Designing a minibinder against a ketosteroid isomerase-like protein

The starting design is a 65-residue minibinder: SSRIFRAVSTPEGRARAKRLLEKMYDVAERQAKRKAAESGGEEAELYRRTFEEAASVLEDALKKD

Its target is a ketosteroid isomerase-like protein from Actinomycetota: MSATAPSLTDEQIFKATRDCIAAWNSLDVEATLATYTDDVVYNDPKTRGRIVGKDDLRRYLTKFFKVWDMQFTVVEEHRLAGQDAQLCMWDCRITHRAGGETITVSGMDICGVRGNQLCRDEAFMDTLPLEPLIAAQR

Modelled complex:
């Protein structure tokens, strides 16, 4: 099944994604959810399958934001040809909220946009560097 | 205001993007195996295809200029 013809400019796609990243950086669950469509499909290395819709995403983000303080900086943005989507590369300063060292991890997302919100968000990052931070909290 | 770098337009940025992409191939394979164990082979395969789409975008950007 093919996607509908793209209707958004690069600037609109990049802005929707940056607004979402700013909301993640606020560590506010409801502000973050507001940057996604009601039918969002979300996936990252820690999810147990794709999360569909805001109800399940709220539950996931609530747990995630209790554990991690994260500050993302966008590094590169690359429009996907023929789609209302981009590849967004980022660095993230991340600290376990119980305390400890801050580290930087790099990663990237495919972000699909509808209107001014993300309808698709697939994150790629290495989670192994997080394990020592979790262990240090024992 | 945040600084947004178009890193592939400089030699340093291109080198950094290339290293990230190479690392992400290993990461994606490990995560696909994890997805297979936790959520099944179809989820793992979709994850791999989605990663290949992302990697192709970045590889194409690295070839230009």
């Amino acid at each position: 099944m093919s996607a509908t013809a793209p209707s958004l400019t690069d600037e609109q796609i990049f802005k929707a994604t940056r607004d979402c990243i700013a909301a993640w950086n606020s560590l506010d669950v409801e502000a973050t959810l507001a940057t996604y469509t009601d039918d969002v499909v979300y996936n990252d290395p820690k999810t147990r399958g794709r999360i569909v819709g805001k109800d399940d995403l709220r539950r996931y983000l609530t747990k995630f934001f209790k554990v991690w303080d994260m500050q993302f900086t966008v590094v590169e943005e690359h429009r996907l040809a023929g789609q209302d989507a981009q590849l967004c590369m980022w660095d993230c300063r991340i600290t376990h909220r119980a305390g400890g060292e801050t580290i930087t991890v790099s990663g990237m997302d495919i972000c699909g946009v509808r209107g001014n919100q993300l309808c698709r968000d697939e994150a790629f990052m290495d989670t192994l560097p997080l394990e020592p931070l979790i262990a240090a909290q024992r | 205001s945040s600084r947004i770098f178009r890193a592939v337009s400089t030699p340093e940025g291109r080198a950094r993007a290339k290293r990230l992409l190479e690392k992400m191939y290993d990461v994606a394979e490990r995560q696909a195996k994890r997805k297979a164990a936790e959520s099944g082979g179809e989820e793992a395969e979709l994850y791999r295809r989605t990663f290949e789409e992302a990697a192709s975008v970045l590889e194409d950007a690295l070839k230009k200029d």

The binder lays two helices across the target's strands, covering a hydrophobic patch formed by target Met89, Met108, Ile110 and Phe124. Salt bridges line the edges, and the binder's N-terminal loop rests on target Glu76. All structures and binding outcomes here are predictions, with no experimental measurements behind them. Each trial edits the baseline, meaning the best binder so far.

1. What does p.Leu20Phe do in the first helix? It ranks far better and becomes the baseline. Leucine rests on target Met89 and Ser106, while phenylalanine also reaches Gly107 and Met108, so its flat ring probably covers the strands more fully. Binder Phe5 also picks up contacts with target Asp10, Glu11 and Phe14.

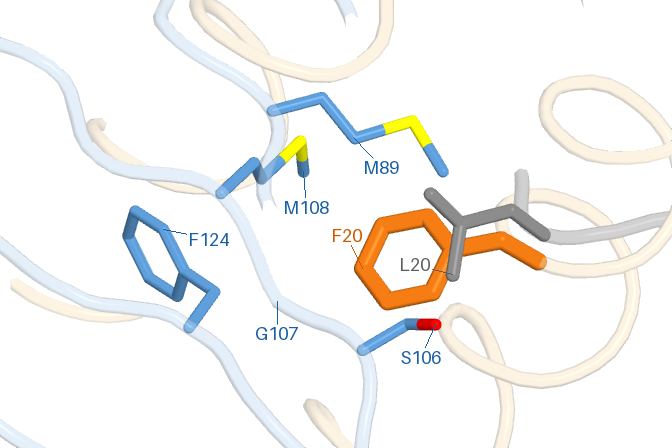
The p.Leu20Phe edit, old side chain gray and new one orange, with target Met89, Ser106, Gly107 and Met108 in blue. Dashes in these pictures mark polar contacts in a single prediction; the description keeps to bonds found in a majority of the models.

2. How does p.Phe51Met fare in the second helix? It is predicted to bind far worse. Both side chains touch target Met108 and Phe124, but flexible methionine may fill that space less snugly than an aromatic ring.

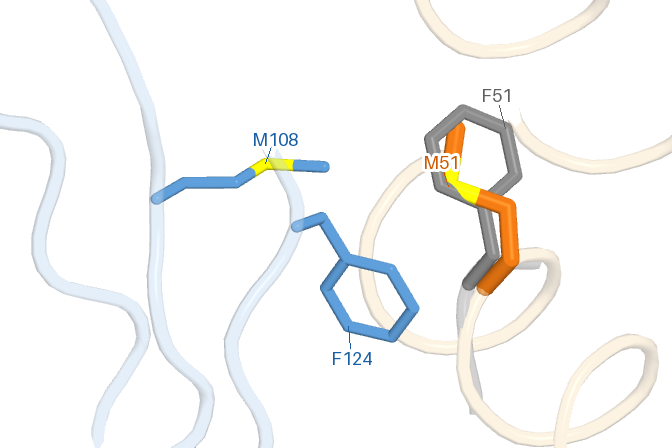
The p.Phe51Met edit beside target Met108 and Phe124.

3. What follows from p.Ala54Val? The variant ranks worse. Valine keeps alanine's contacts with target Met108, Ile110 and Phe124 and adds Leu87. Its branched side chain may crowd this spot, and it generally suits a helix less well.

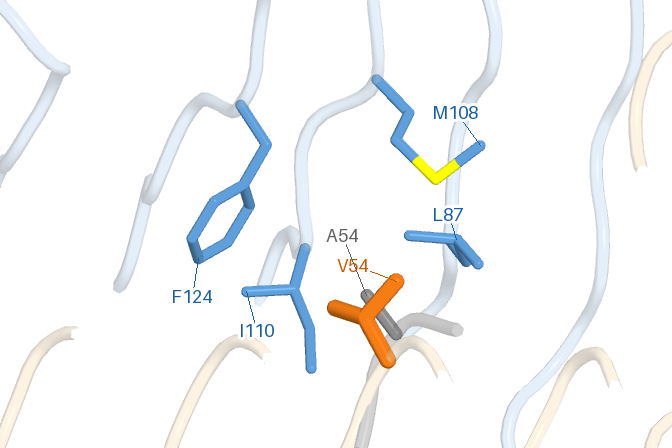
The p.Ala54Val edit among target Leu87, Met108, Ile110 and Phe124.

4. Does p.Lys23Asn change anything? The ranking is about the same, and the baseline stays. Lysine forms a salt bridge with target Asp126, whereas asparagine finds no lasting partner, suggesting that this bridge contributes little.

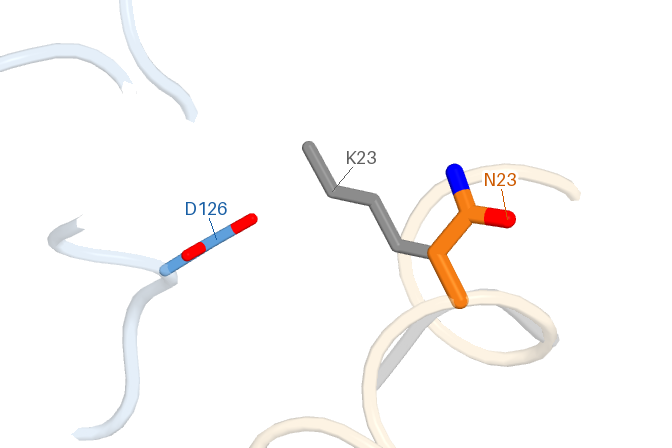
The p.Lys23Asn edit near target Asp126.

5. What happens with p.Phe20Trp/p.Tyr47Ile/p.Ala54Met? This is expected to be a far weaker binder. Tryptophan only grazes target Ser106 and Met108, where phenylalanine sits closely. Isoleucine keeps tyrosine's contact with target Phe124, and methionine extends beyond alanine's reach to Leu87, Asp109 and Ala123. Crowding is plausible, but no single edit can be blamed.

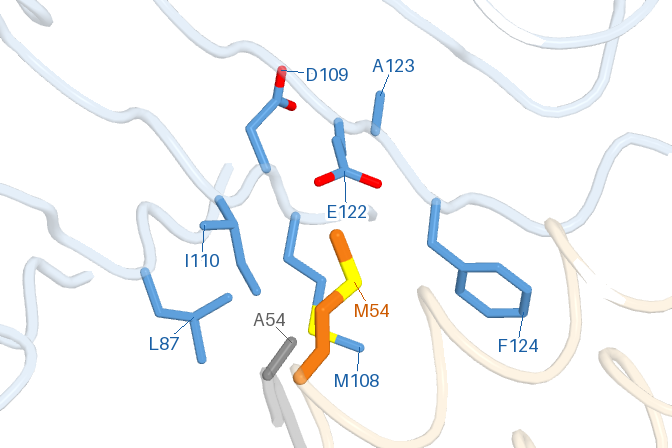
The p.Ala54Met edit among target Leu87, Met108, Ile110 and Phe124.

6. Where does p.Phe20Val leave the design? It ranks far worse. Valine retains target Met89 and Ser106 but loses Gly107 and Met108, supporting the idea that phenylalanine's reach matters.

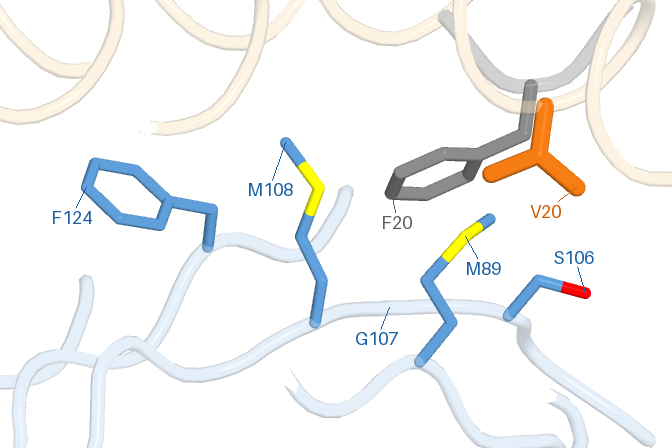
The p.Phe20Val edit with target Met89, Ser106, Gly107 and Met108.

7. What is the effect of p.Leu46Trp? It is predicted to stabilize the complex and is carried forward. Like leucine, tryptophan lies against target Arg50, but it also touches and hydrogen-bonds to Glu122. Elsewhere, binder Ala7 meets target Glu76 and binder Leu58 meets target Met89, while binder Phe5 loses its contacts, so the gain may not be purely local.

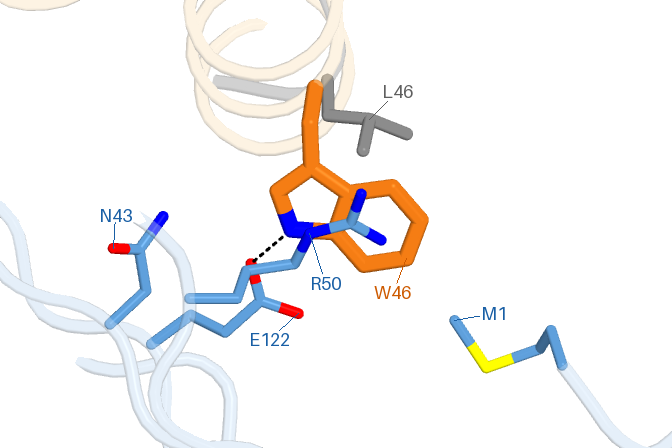
The p.Leu46Trp edit near target Asn43, Arg50 and Glu122.

8. How does p.Gln31Trp/p.Trp46Gln/p.Leu58Asn compare? It ranks far worse. In the baseline, these positions respectively touch target Pro45 and Met125, Arg50 and Glu122, and Met89. The variant cannot be placed reliably on the target, so there are no new contacts to explain the result.

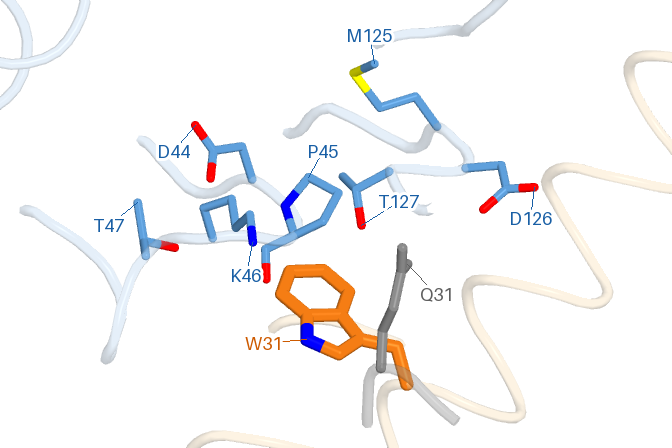
The p.Gln31Trp edit, overlaid on the baseline's pose, near target Pro45 and Met125.

9. What comes of p.Ala7Leu/p.Val8Leu/p.Thr50Ser? The design is predicted to bind better, and all three edits enter the baseline. The loop, previously in light contact, now lies along a strand: binder Leu7 pairs backbone to backbone with target Val75, both leucines touch and hydrogen-bond to target Glu76, and binder Ile4 settles on target Arg18, Val74 and Val75. Serine keeps threonine's hydrogen bond to target Glu122 and adds one to Arg120. Either region could account for the gain.

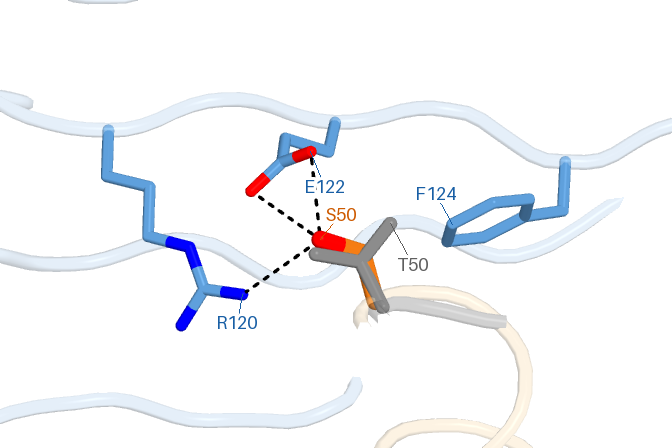
The p.Thr50Ser edit with target Arg120, Glu122 and Phe124.

10. Does p.Trp46Ala make a difference? Predicted binding is essentially unchanged, and tryptophan stays. Alanine still touches target Arg50 but gives up Glu122, so that hydrogen bond alone is unlikely to explain tryptophan's advantage over leucine.

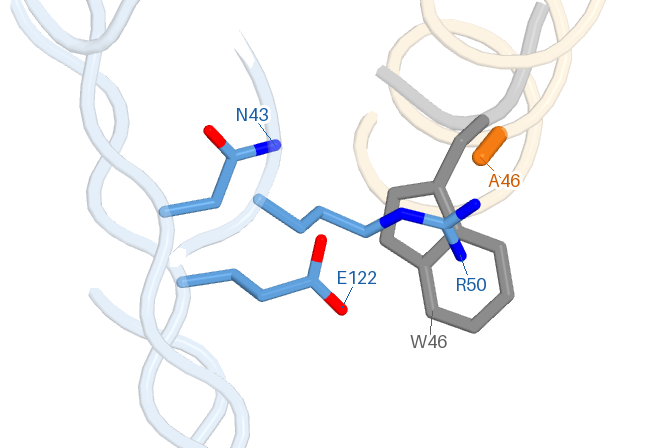
The p.Trp46Ala edit near target Asn43, Arg50 and Glu122.

11. What about reversing a charge with p.Lys23Glu? It ranks about level with the baseline and is not kept. The salt bridge to target Asp126 disappears and glutamate makes no persistent contact, again suggesting that the bridge is dispensable.

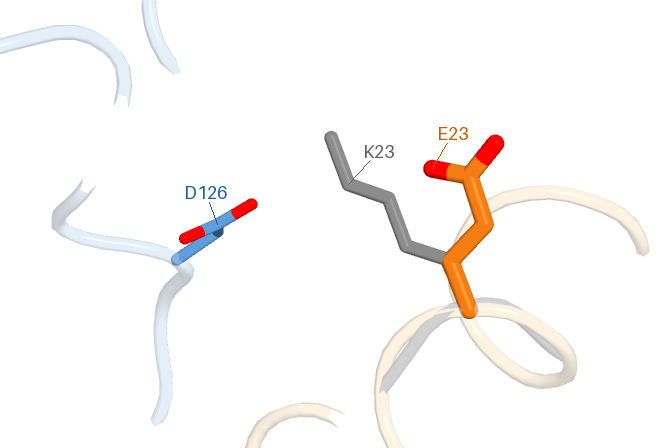
The p.Lys23Glu edit near target Asp126.

12. How does p.Leu7Asp/p.Ser50Thr/p.Ala54Val turn out? It is expected to be a weaker binder. Aspartate loses leucine's hold on target Val75 and Glu76, perhaps repelled by the latter. Threonine trades serine's hydrogen bonds for packing against target Glu122 and Phe124, while valine gains Leu87 but loses Phe124. Valine is unfavorable alone in trial 3, though its share here is unknown.

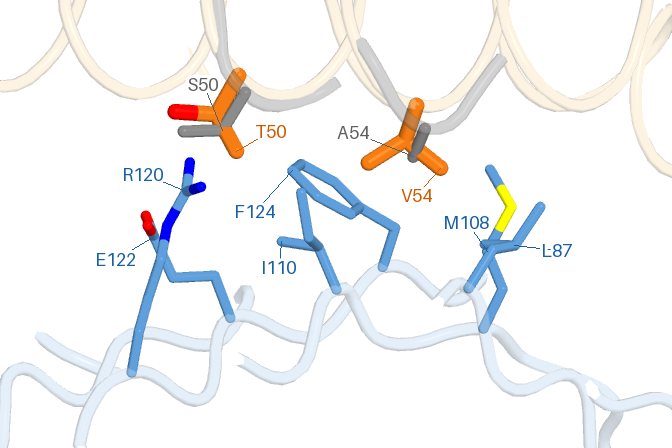
The p.Ser50Thr/p.Ala54Val edits with target Leu87, Met108, Ile110, Arg120, Glu122 and Phe124.

13. What does p.Arg16Met/p.Glu53Phe/p.Ala61Ser bring? The combination is predicted to destabilize the complex. Methionine drops arginine's salt bridge to target Asp91. Phenylalanine keeps target Leu80 but loses glutamate's links to Gln83, Ile110 and Arg120, and serine loosens alanine's contact with target His78. The lost charge pairs are a plausible cause, though neither is tested alone.

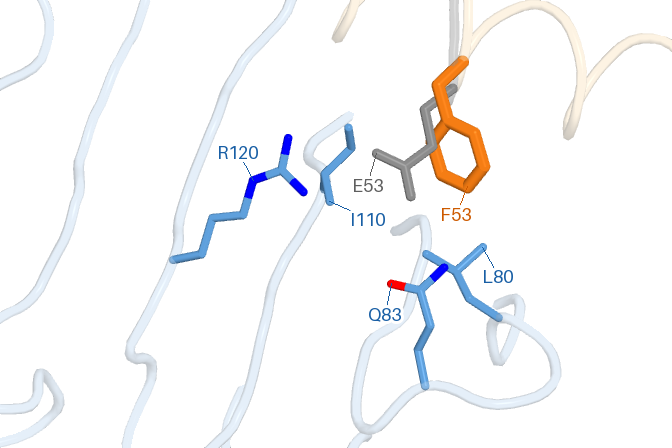
The p.Glu53Phe edit among target Leu80, Gln83, Ile110 and Arg120.

14. How does the design respond to p.Phe51Val? It ranks far worse. Valine touches target Phe124 but falls short of Met108. Taken with the methionine result, this suggests that the site needs a ring's shape and size as well as hydrophobicity.

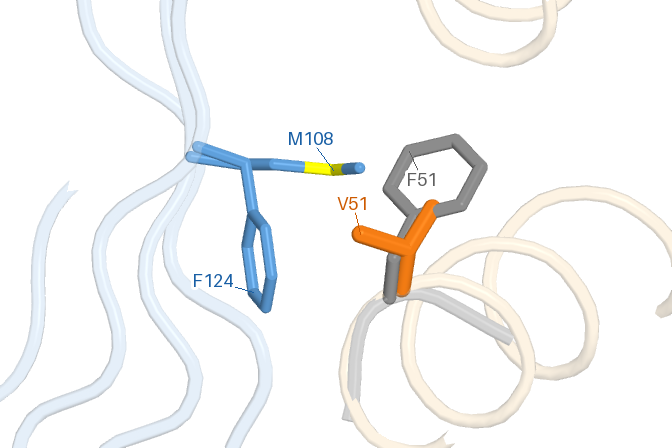
The p.Phe51Val edit beside target Met108 and Phe124.

15. Does p.Phe5Met matter in the loop? The ranking hardly moves, and the baseline stands. Phenylalanine now only brushes target Val74 and Val75, and methionine only brushes Val75, so there is probably little to lose.

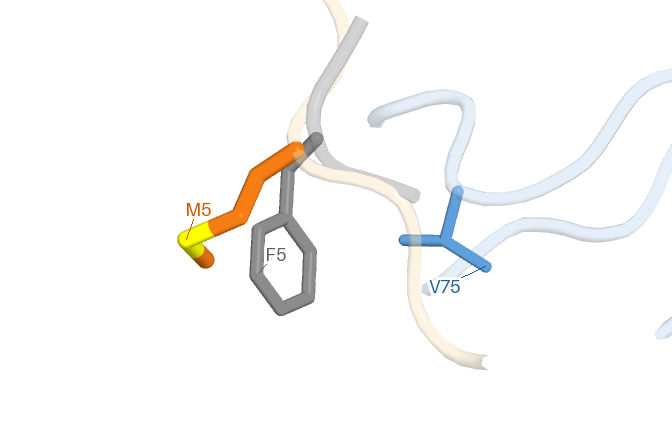
The p.Phe5Met edit near target Val75.

16. What results from p.Leu7Tyr/p.Val27Arg/p.Lys35Tyr? The variant is predicted to bind worse. Binder Tyr7 adds contacts with target Met89 and Asp91, and arginine adds a salt bridge to target Asp126. Binder Tyr35 shifts its packing from target Pro45 to Arg48 and Gly49. Meanwhile, binder Gln31 and Ser39 lose hydrogen bonds to the target backbone, hinting that the added bulk displaces the first helix.

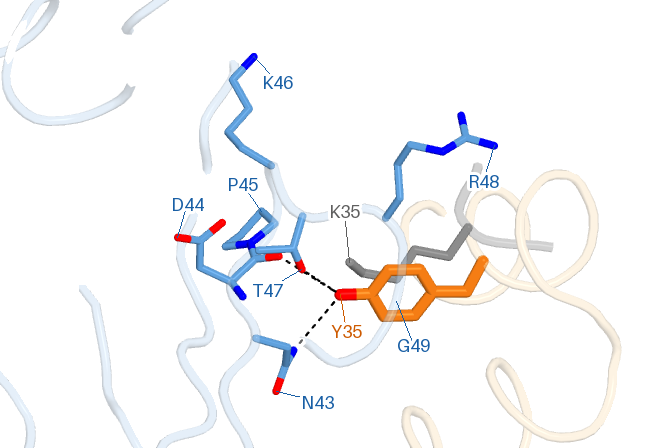
The p.Lys35Tyr edit along target Asn43 through Gly49.

17. Where does p.Glu43Arg land? It ranks worse. Glutamate touches target Gly49 and engages Arg50 through both a salt bridge and a hydrogen bond to its backbone. Arginine merely skims target Arg48 and Gly49, probably because positive charge suits this arginine-bearing loop poorly. Binder Glu42 also loses its bridge to target Arg50.

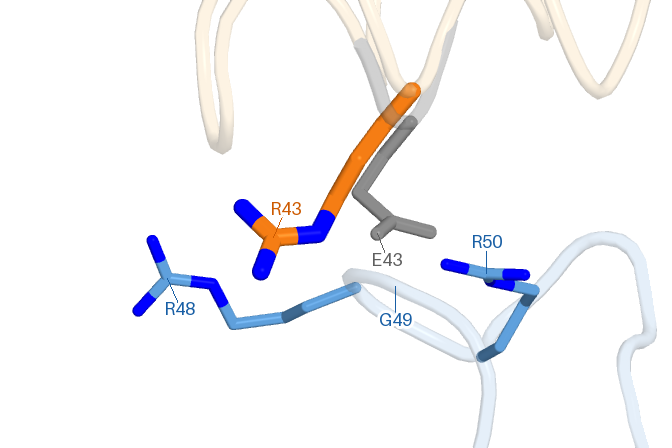
The p.Glu43Arg edit beside target Arg48, Gly49 and Arg50.

18. What happens under p.Phe5Tyr/p.Gln31Trp/p.Ser50Leu? The set is predicted to destabilize the complex greatly. Tyrosine gains packing on target Thr73 and Val75. Tryptophan reaches target Thr127 but loses glutamine's hydrogen bond to the Met125 backbone, while leucine replaces serine's hydrogen bonds with packing on target Glu122 and Phe124. Together, the bulkier groups may cover polar partners without satisfying them.

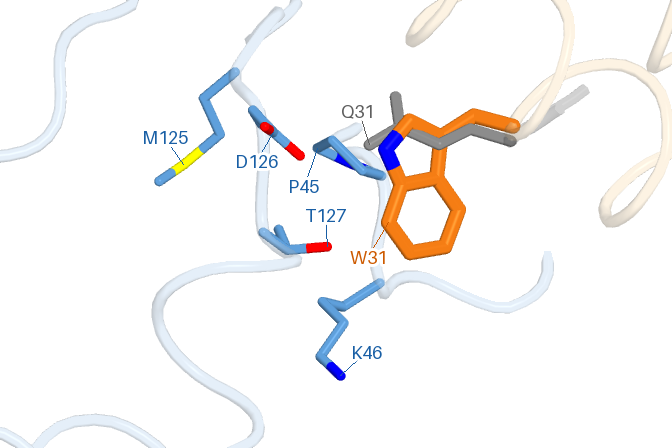
The p.Gln31Trp edit with target Pro45, Met125 and Thr127.

19. How does p.Leu8Thr/p.Phe20Leu/p.Trp46Ala perform? It is expected to be a far weaker binder. Threonine exchanges packing on target Glu76 for a further hydrogen bond, binder Leu20 scarcely reaches target Met89 and Ser106, and alanine loses target Glu122. Trials 1 and 10 point to position 20 as the likeliest cause, though the loop edit is untested alone.

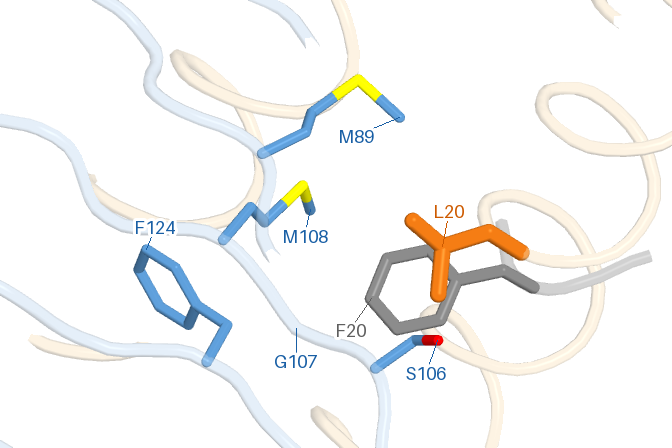
The p.Phe20Leu edit with target Met89, Ser106, Gly107 and Met108.

The best design overall comes from trial 9 and carries p.Ala7Leu/p.Val8Leu/p.Leu20Phe/p.Leu46Trp/p.Thr50Ser. It ranks far better than the start, and its interface is predicted with confidence.

Its sequence is: SSRIFRLLSTPEGRARAKRFLEKMYDVAERQAKRKAAESGGEEAEWYRRSFEEAASVLEDALKKD

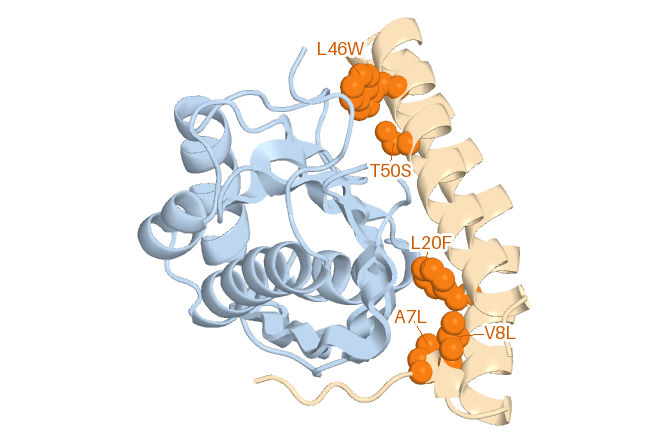
The final complex, with the target pale blue, the binder pale orange and side chains that differ from the start as orange spheres.

The predictions favor a closely fitted hydrophobic center. Binder Phe20 covers target Met89 and Ser106 through Met108, binder Phe51 spans target Met108 and Phe124, and the binder's small Ala54 sits alongside. Around this center, they favor an acidic side chain at binder position 43, facing target Arg50.

Evidence from combined edits is less direct, but it supports leucines at binder positions 7 and 8 along target Val75 and Glu76, and a small polar serine at 50 beside target Arg120 and Glu122. It also supports keeping the polar contacts of binder Arg16, Gln31, Lys35 and Glu53. Binder positions 5 and 23 appear tolerant, and at 46 tryptophan outranks leucine, although alanine does about as well as tryptophan.

In the binder, the predictions argue against replacing either central phenylalanine with an aliphatic side chain, enlarging position 54, putting positive charge at 43, or trading hydrogen bonds at the rim for bulk.